# Mutating a minibinder against a bacterial DUF2742 domain-containing protein

The target was a bacterial DUF2742 domain-containing protein.

Target sequence: MASLVSPPGWPAQVRPPDAPDWERSAADWLLDITPPEYRSYPTLRRHVVVLARFAVLHVEAAQLACRRGLSEARAELREVAEPDVVEVAVQTWHQESARLLAQRRAVGLVEEALRGRRFVARL

Starting binder sequence: SPFSFNENLTKFALQLILIYAKKGELNDKAFEKIAKILDENAAELQKLFDKAAAEAKKRGKPLTDAEKLALHNEAAQVMLKKYGLDQ

Here is the predicted structure of the unmutated complex.
Amino acid sequence: MASLVSPPGWPAQVRPPDAPDWERSAADWLLDITPPEYRSYPTLRRHVVVLARFAVLHVEAAQLACRRGLSEARAELREVAEPDVVEVAVQTWHQESARLLAQRRAVGLVEEALRGRRFVARL
Amino acid sequence: SPFSFNENLTKFALQLILIYAKKGELNDKAFEKIAKILDENAAELQKLFDKAAAEAKKRGKPLTDAEKLALHNEAAQVMLKKYGLDQ
């Protein structure tokens, strides 16, 4: 039996592309990483490729929010938080930005696979 | 074990973010470059972790947290040096 191959950075919660039921595992994961309200839209539950597009845009919006948080952090927080709390907030935005960079890659890989783009393993 | 490939990729992304932040250059262009660096190195990072997993399987014991950290630090050093971002 040939081994099924995941693209590098494929989310662990999603079965490899073309594995049995992999699109259901993709939908479950995409609903887990997006706002809980997405579960109440029948269109998103029925059409996983549409859900993936919503998820990509959701993650991109979160990335922009982190960039804005970083640019405004010290001015917005200086008058309402101690300096050490402000520094922890900045560190938290750095950590969240890093997490979202990896997540954006993962959601992008899942969307590409759902759109029919196959990863071809090299060597 | 809480250490996964995506956790390792996140740790590498954080190292890059902190490098640009320390230089005062963490702007939109830096985030675009960081995303590109992650894309360019994802396959190599996967190969390094797959090799380590195969060695752990051959010895019959999973990687320890110390071994995972050492693997991450080695991979990160190589990749930062490739882009002139080490130290």

All structures and effects on binding were computational predictions, and none was confirmed by experiment.

## Trial 1: F31H and A35M

Introducing F31H and A35M into helix 2 of the starting binder, the first parent, sharply decreased predicted affinity. F31 had rested against target R67 and S97, whereas histidine kept only R67. M35 reached target L101, R104 and R105, but binder A13 lost L101. Trading away the hydrophobic phenyl ring may have outweighed the added contacts. Neither mutation was kept.

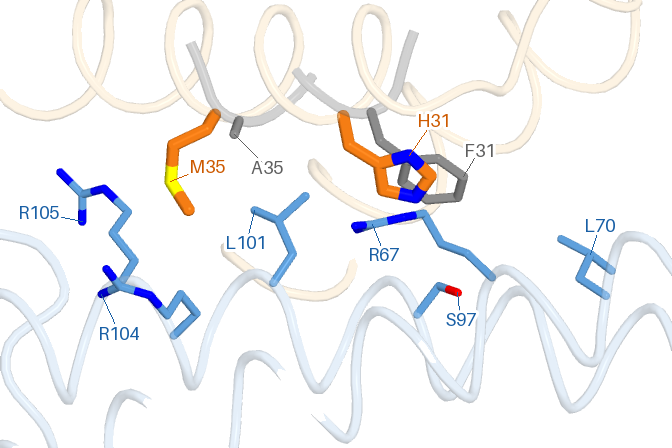
F31H and A35M near target R67, S97, L101 and R105, with old side chains in gray, new ones in orange and target residues in blue. The close-ups each come from a single predicted structure, whose polar contacts are dashed; the text follows the consensus of the predictions, so the two can differ.

## Trial 2: I17M and D39W

With I17M in helix 1 and D39W in helix 2, predicted binding was much weaker, and the parent stood. Methionine retained isoleucine's contacts with target H94, S97 and A98 and added L101. Tryptophan lay against target R105 and L109 but could not replace the aspartate's salt bridge to R105, a plausible source of the loss.

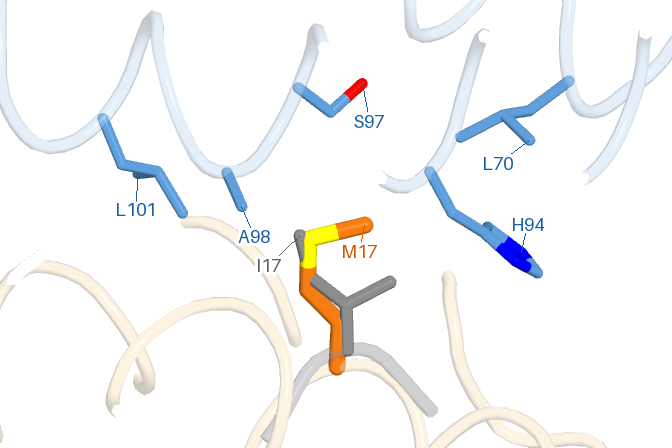
I17M beside target H94, S97, A98 and L101.

## Trial 3: F5Y and A13R

The helix 1 pair F5Y and A13R was expected to hurt binding severely and was dropped. In the parent, F5 touched target G9, and A13 sat against target A98 and L101. The variant could not be placed reliably on the target, so its contacts were unknown. A long, charged arginine may not have fitted where a methyl group had been.

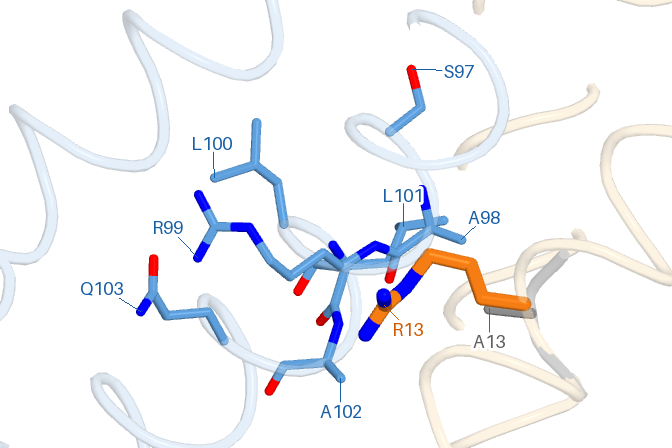
A13R laid onto the parent's pose, near target A98, L101 and A102.

## Trial 4: A43E

A43E, alone in helix 2, increased predicted affinity. Alanine had only grazed target P8, while glutamate contacted P8 and R122 and hydrogen-bonded to the R122 backbone. Binder N6 also gained target G9 and a hydrogen bond to the W10 backbone, although binder L9 lost target A102. The longer reach and new hydrogen bonds probably contributed, and this variant became the parent.

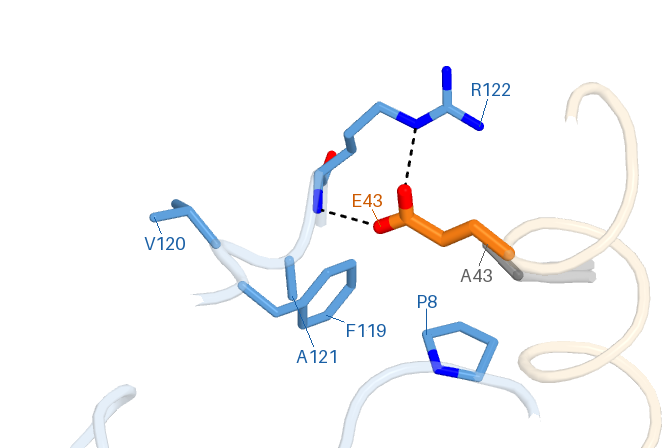
A43E beside target P8, F119 and R122.

## Trial 5: N6W and E43Y

Combining N6W in helix 1 with E43Y in helix 2 weakened predicted binding, so the parent was retained. Tryptophan spread over target G9, P11, A102, Q103 and A106, and tyrosine met target P8, F119 and R122. However, the hydrogen bonds to the target backbone at W10 and R122 both disappeared, and broader aromatic contact apparently did not compensate.

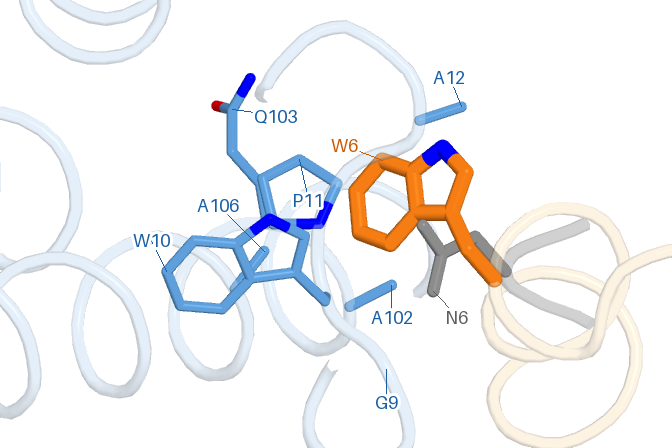
N6W among target G9, W10, P11, A102 and A106.

## Trial 6: F5M and L14I

Predicted affinity decreased with F5M and L14I in helix 1, and both were discarded. F5 had covered target P8 and G9, but methionine reached only G9. Isoleucine kept leucine's target neighbors H94, Q95 and A98. Binder N6 also lost target G9 and W10, and binder I17 lost target L101, suggesting that the helix sat less snugly.

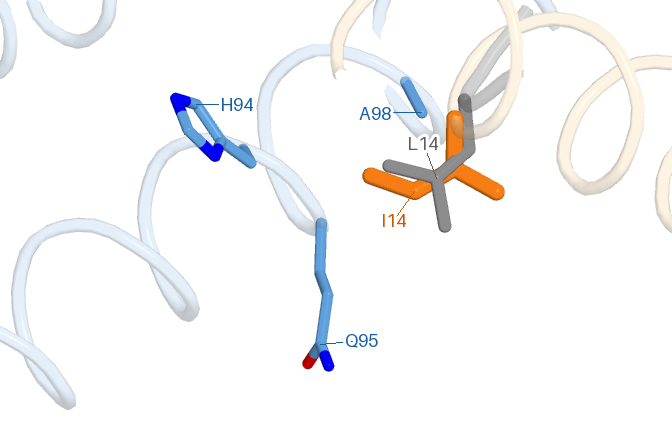
L14I against target H94, Q95 and A98.

## Trial 7: T10V and E43A

T10V in helix 1, with the reversion E43A, left predicted affinity about the same, and the parent stayed. Valine kept threonine's contact with target A98 and added R99, while alanine gave up target R122 and most of the contact with P8. Since A43E had helped alone, valine may have offset its removal.

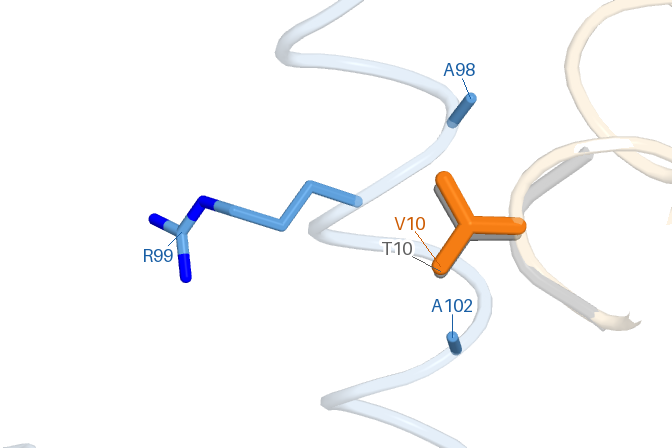
T10V near target A98, R99 and A102.

## Trial 8: L14D and K47I

The variant with L14D in helix 1 and K47I in helix 2 was expected to be a far weaker binder and was set aside. Aspartate hardly reached target H94, Q95 and A98, which leucine had covered, and isoleucine lost lysine's faint contact with target R122. Placing a short, charged group at a hydrophobic contact was the likelier cause.

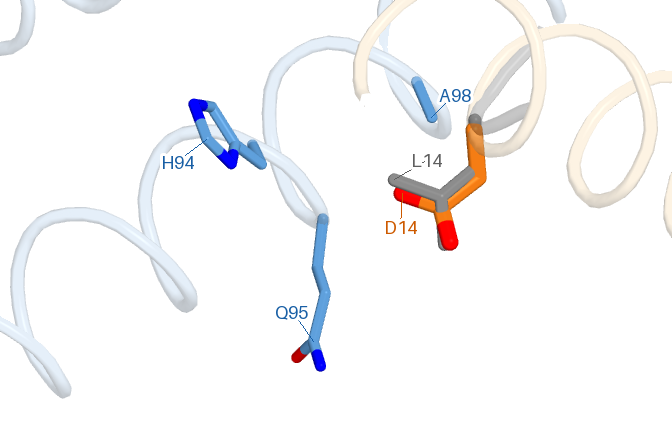
L14D facing target H94, Q95 and A98.

## Trial 9: F31W and L45F

Predicted binding was weaker with F31W and L45F in helix 2, and the parent was unchanged. Tryptophan added target L70 and L101 to the existing R67 and S97 contacts, while binder position 45 made no lasting contact before or after. The larger ring may have fitted awkwardly, but the contacts did not explain the decrease.

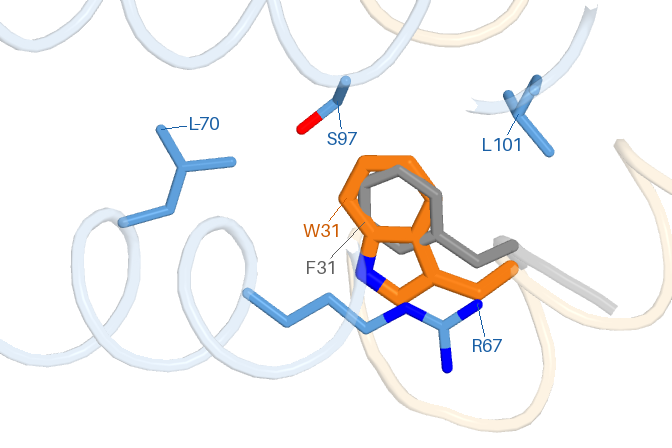
F31W among target R67, L70, S97 and L101.

## Trial 10: A35I and A42M

A35I and A42M in helix 2 caused a large decrease in predicted affinity and were not kept. Both alanines had only skimmed the target. Isoleucine now pressed against target L101, and methionine against target P8 and R105. Small side chains may have let the helix approach closely, though the two effects could not be separated.

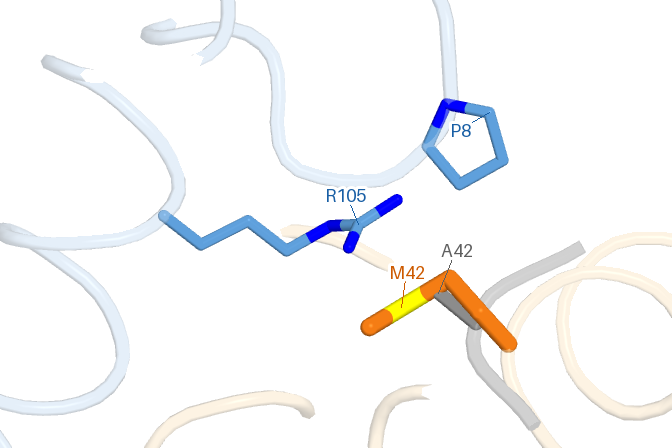
A42M beside target P8 and R105.

## Trial 11: I17R and E43D

I17R in helix 1 and E43D in helix 2 were expected to hurt greatly, so the parent remained. No dependable binding arrangement emerged for the variant. I17 had nestled among target H94, S97, A98 and L101, where burying a charge would probably be costly. Aspartate may also have been too short for glutamate's hydrogen bond to target R122.

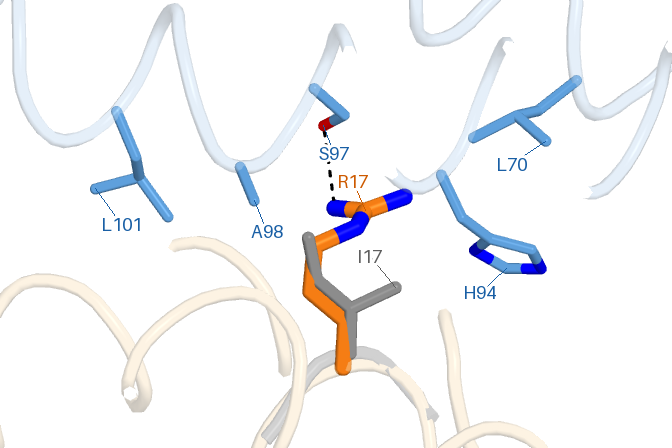
I17R with target H94, S97, A98 and L101.

## Trial 12: S4N and A21E

S4N in a loop and A21E in helix 1 made predicted binding stronger, and both entered the parent. Binder position 4 had no stable target contact in either form. Glutamate turned a marginal contact with target H94 into a firm one and formed a salt bridge with target R74. This probably outweighed the loss of binder N6's hydrogen bond to target W10 and binder I17's contact with target L101.

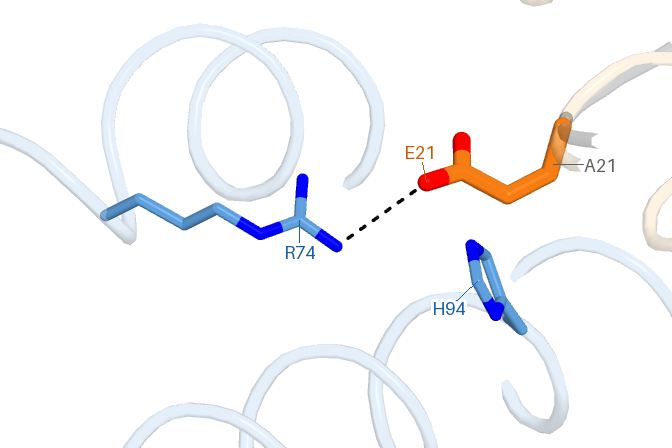
A21E beside target R74 and H94.

## Trial 13: E43Y and F49Y

Predicted affinity increased with E43Y and F49Y in helix 2, giving a new parent. Y43 lay against target P8 and R122 without glutamate's hydrogen bond and salt bridge to R122, and position 49 stayed off the interface. Binder L9 gained target A102 and binder A42 gained target P8, while binder E21 lost its salt bridge. Better packing may have compensated, but E43Y had also been part of the decrease in trial 5, so its own effect was unclear.

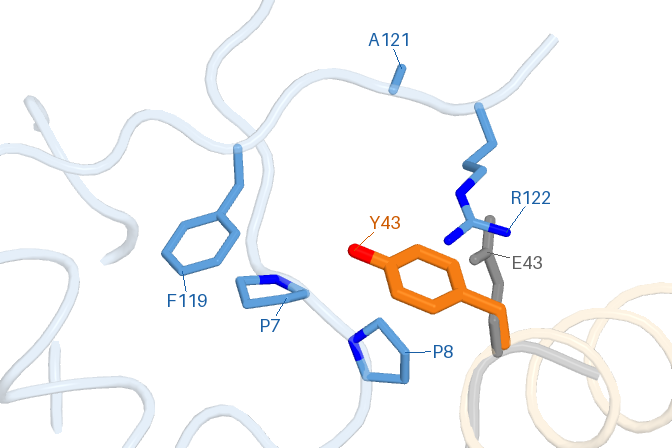
E43Y near target P8, F119 and R122.

## Trial 14: N6D and Q46F

N6D in helix 1 with Q46F in helix 2 gave much weaker predicted binding, and neither was retained. N6 had hydrogen-bonded to the backbone of target G9, whereas aspartate merely brushed target A102. Phenylalanine contacted target P8 as glutamine had, but binder A42 lost P8. Aspartate lacks asparagine's hydrogen bond donor, which could account for part of the loss.

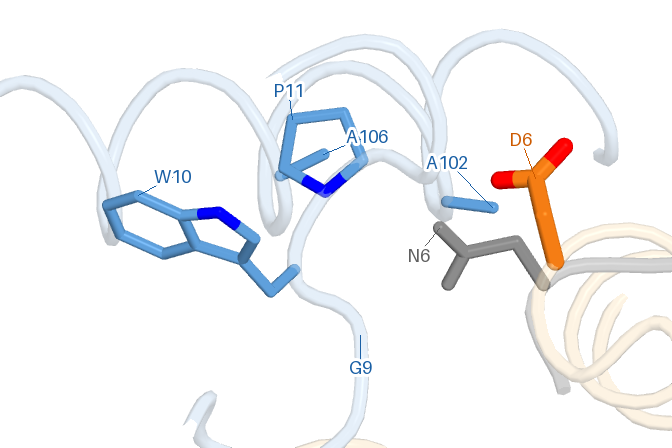
N6D near target G9, W10 and A102.

## Trial 15: N41H and L45F

The helix 2 pair N41H and L45F was expected to help and was carried into the parent. Position 41 made no persistent target contact, but F45 now reached target P8 as binder A42 and Y43 withdrew from the target. Binder F31 gained target L70, and binder L38 gained target L101, suggesting that the helix had resettled. L45F had made no such contact in trial 9, so its role seemed to depend on the surrounding sequence.

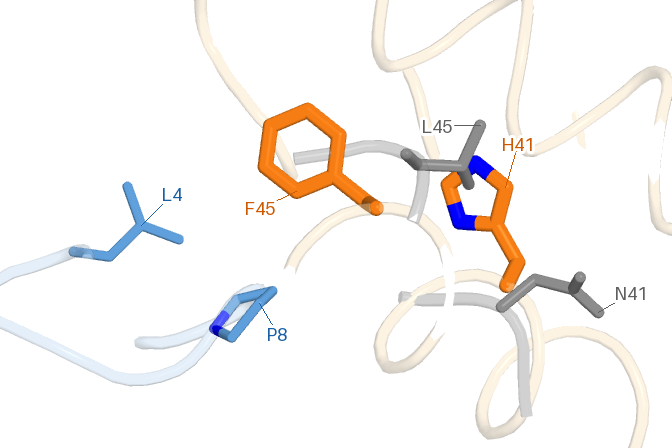
L45F and N41H with target L4 and P8.

## Trial 16: Q15R and A35E

Q15R in helix 1 and A35E in helix 2 made no appreciable difference to predicted binding, and the parent was kept. Position 15 stayed clear of the target. Glutamate contacted target L101, while binder L38 lost L101 and binder F31 lost target L70, perhaps an even exchange. A larger residue at position 35 was thus not always costly.

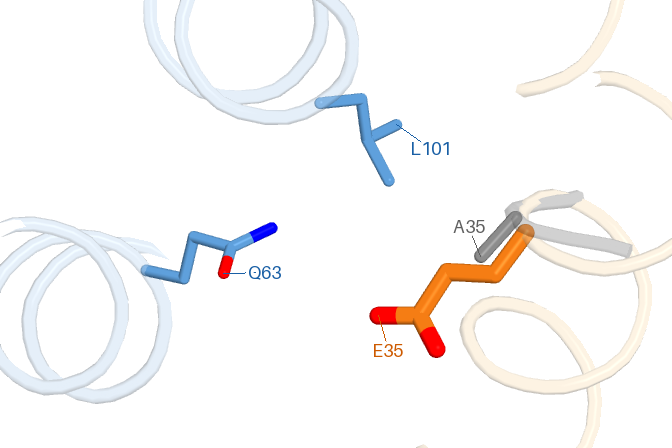
A35E near target Q63 and L101.

## Trial 17: A42L and Q46F

Predicted affinity decreased steeply with A42L and Q46F in helix 2, and both were rejected. Leucine leaned on target P8 and R105, which alanine had scarcely reached, and phenylalanine added target R122 to the P8 contact. These gains did not explain the result. Together with trials 10 and 14, it suggested that bulky hydrophobic residues here crowded target P8.

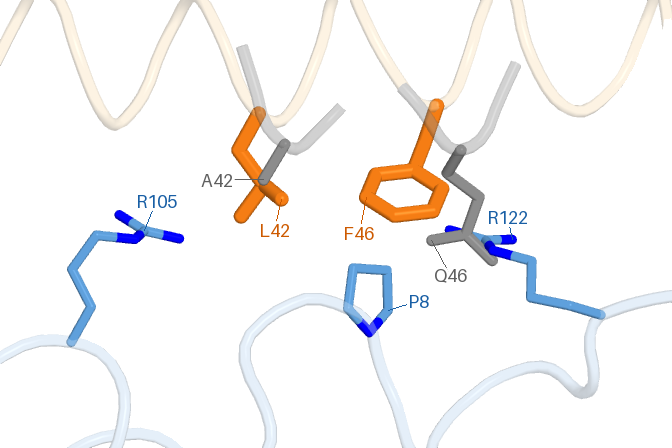
Q46F and A42L beside target P8, R105 and R122.

## Trial 18: L9T and L18V

With L9T and L18V in helix 1, predicted affinity was essentially unchanged, and the parent stood. Threonine kept only a trace of leucine's contact with target A102, and valine no longer reached target H94. These two leucine contacts therefore appeared to contribute little.

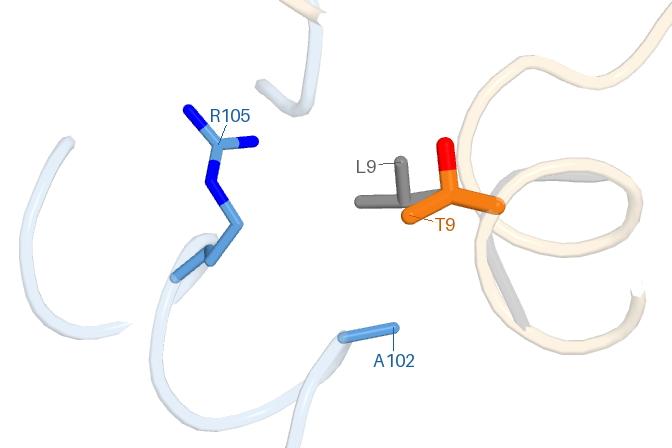
L9T near target A102 and R105.

## The final design

The best design came from trial 15 and was expected to be a much stronger binder than the start, with a confidently predicted interface. It carried S4N, A21E, N41H, A43Y (by way of A43E), L45F and F49Y.

Final binder sequence: SPFNFNENLTKFALQLILIYEKKGELNDKAFEKIAKILDEHAYEFQKLYDKAAAEAKKRGKPLTDAEKLALHNEAAQVMLKKYGLDQ

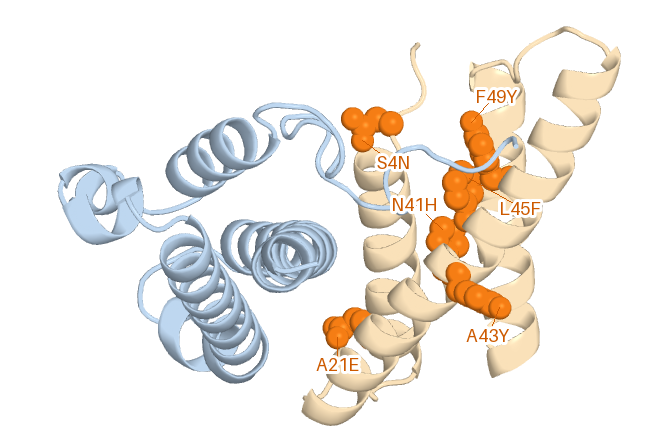
The final complex, with the target in pale blue, the binder in pale orange and side chains that differ from the start as orange spheres.

## What the predictions favored

Along the target helix from H94 to A102, the predictions favored a small binder residue at A13 and aliphatic ones at L14 and I17. Binder F31, against target R67, L70 and S97, fared better than variants with histidine or tryptophan. Acidic residues flanked this hydrophobic core: binder D28 (never varied) and D39 paired with target R67 and R105, respectively, and binder E21 lay against target H94.

At the target's P8 and G9 loop, the favored binder offered aromatic F5 and F45, a backbone hydrogen bond from N6, a small A42 and a polar Q46. Binder positions 9, 18 and 43 appeared more tolerant.

The predictions argued against charge at binder positions 13, 14 and 17, bulky hydrophobic residues at 42 and 46, and replacing N6 or D39. Most of these preferences were inferred from paired mutations. Added contact alone was a poor guide, since larger side chains often touched more of the target while predicted affinity decreased.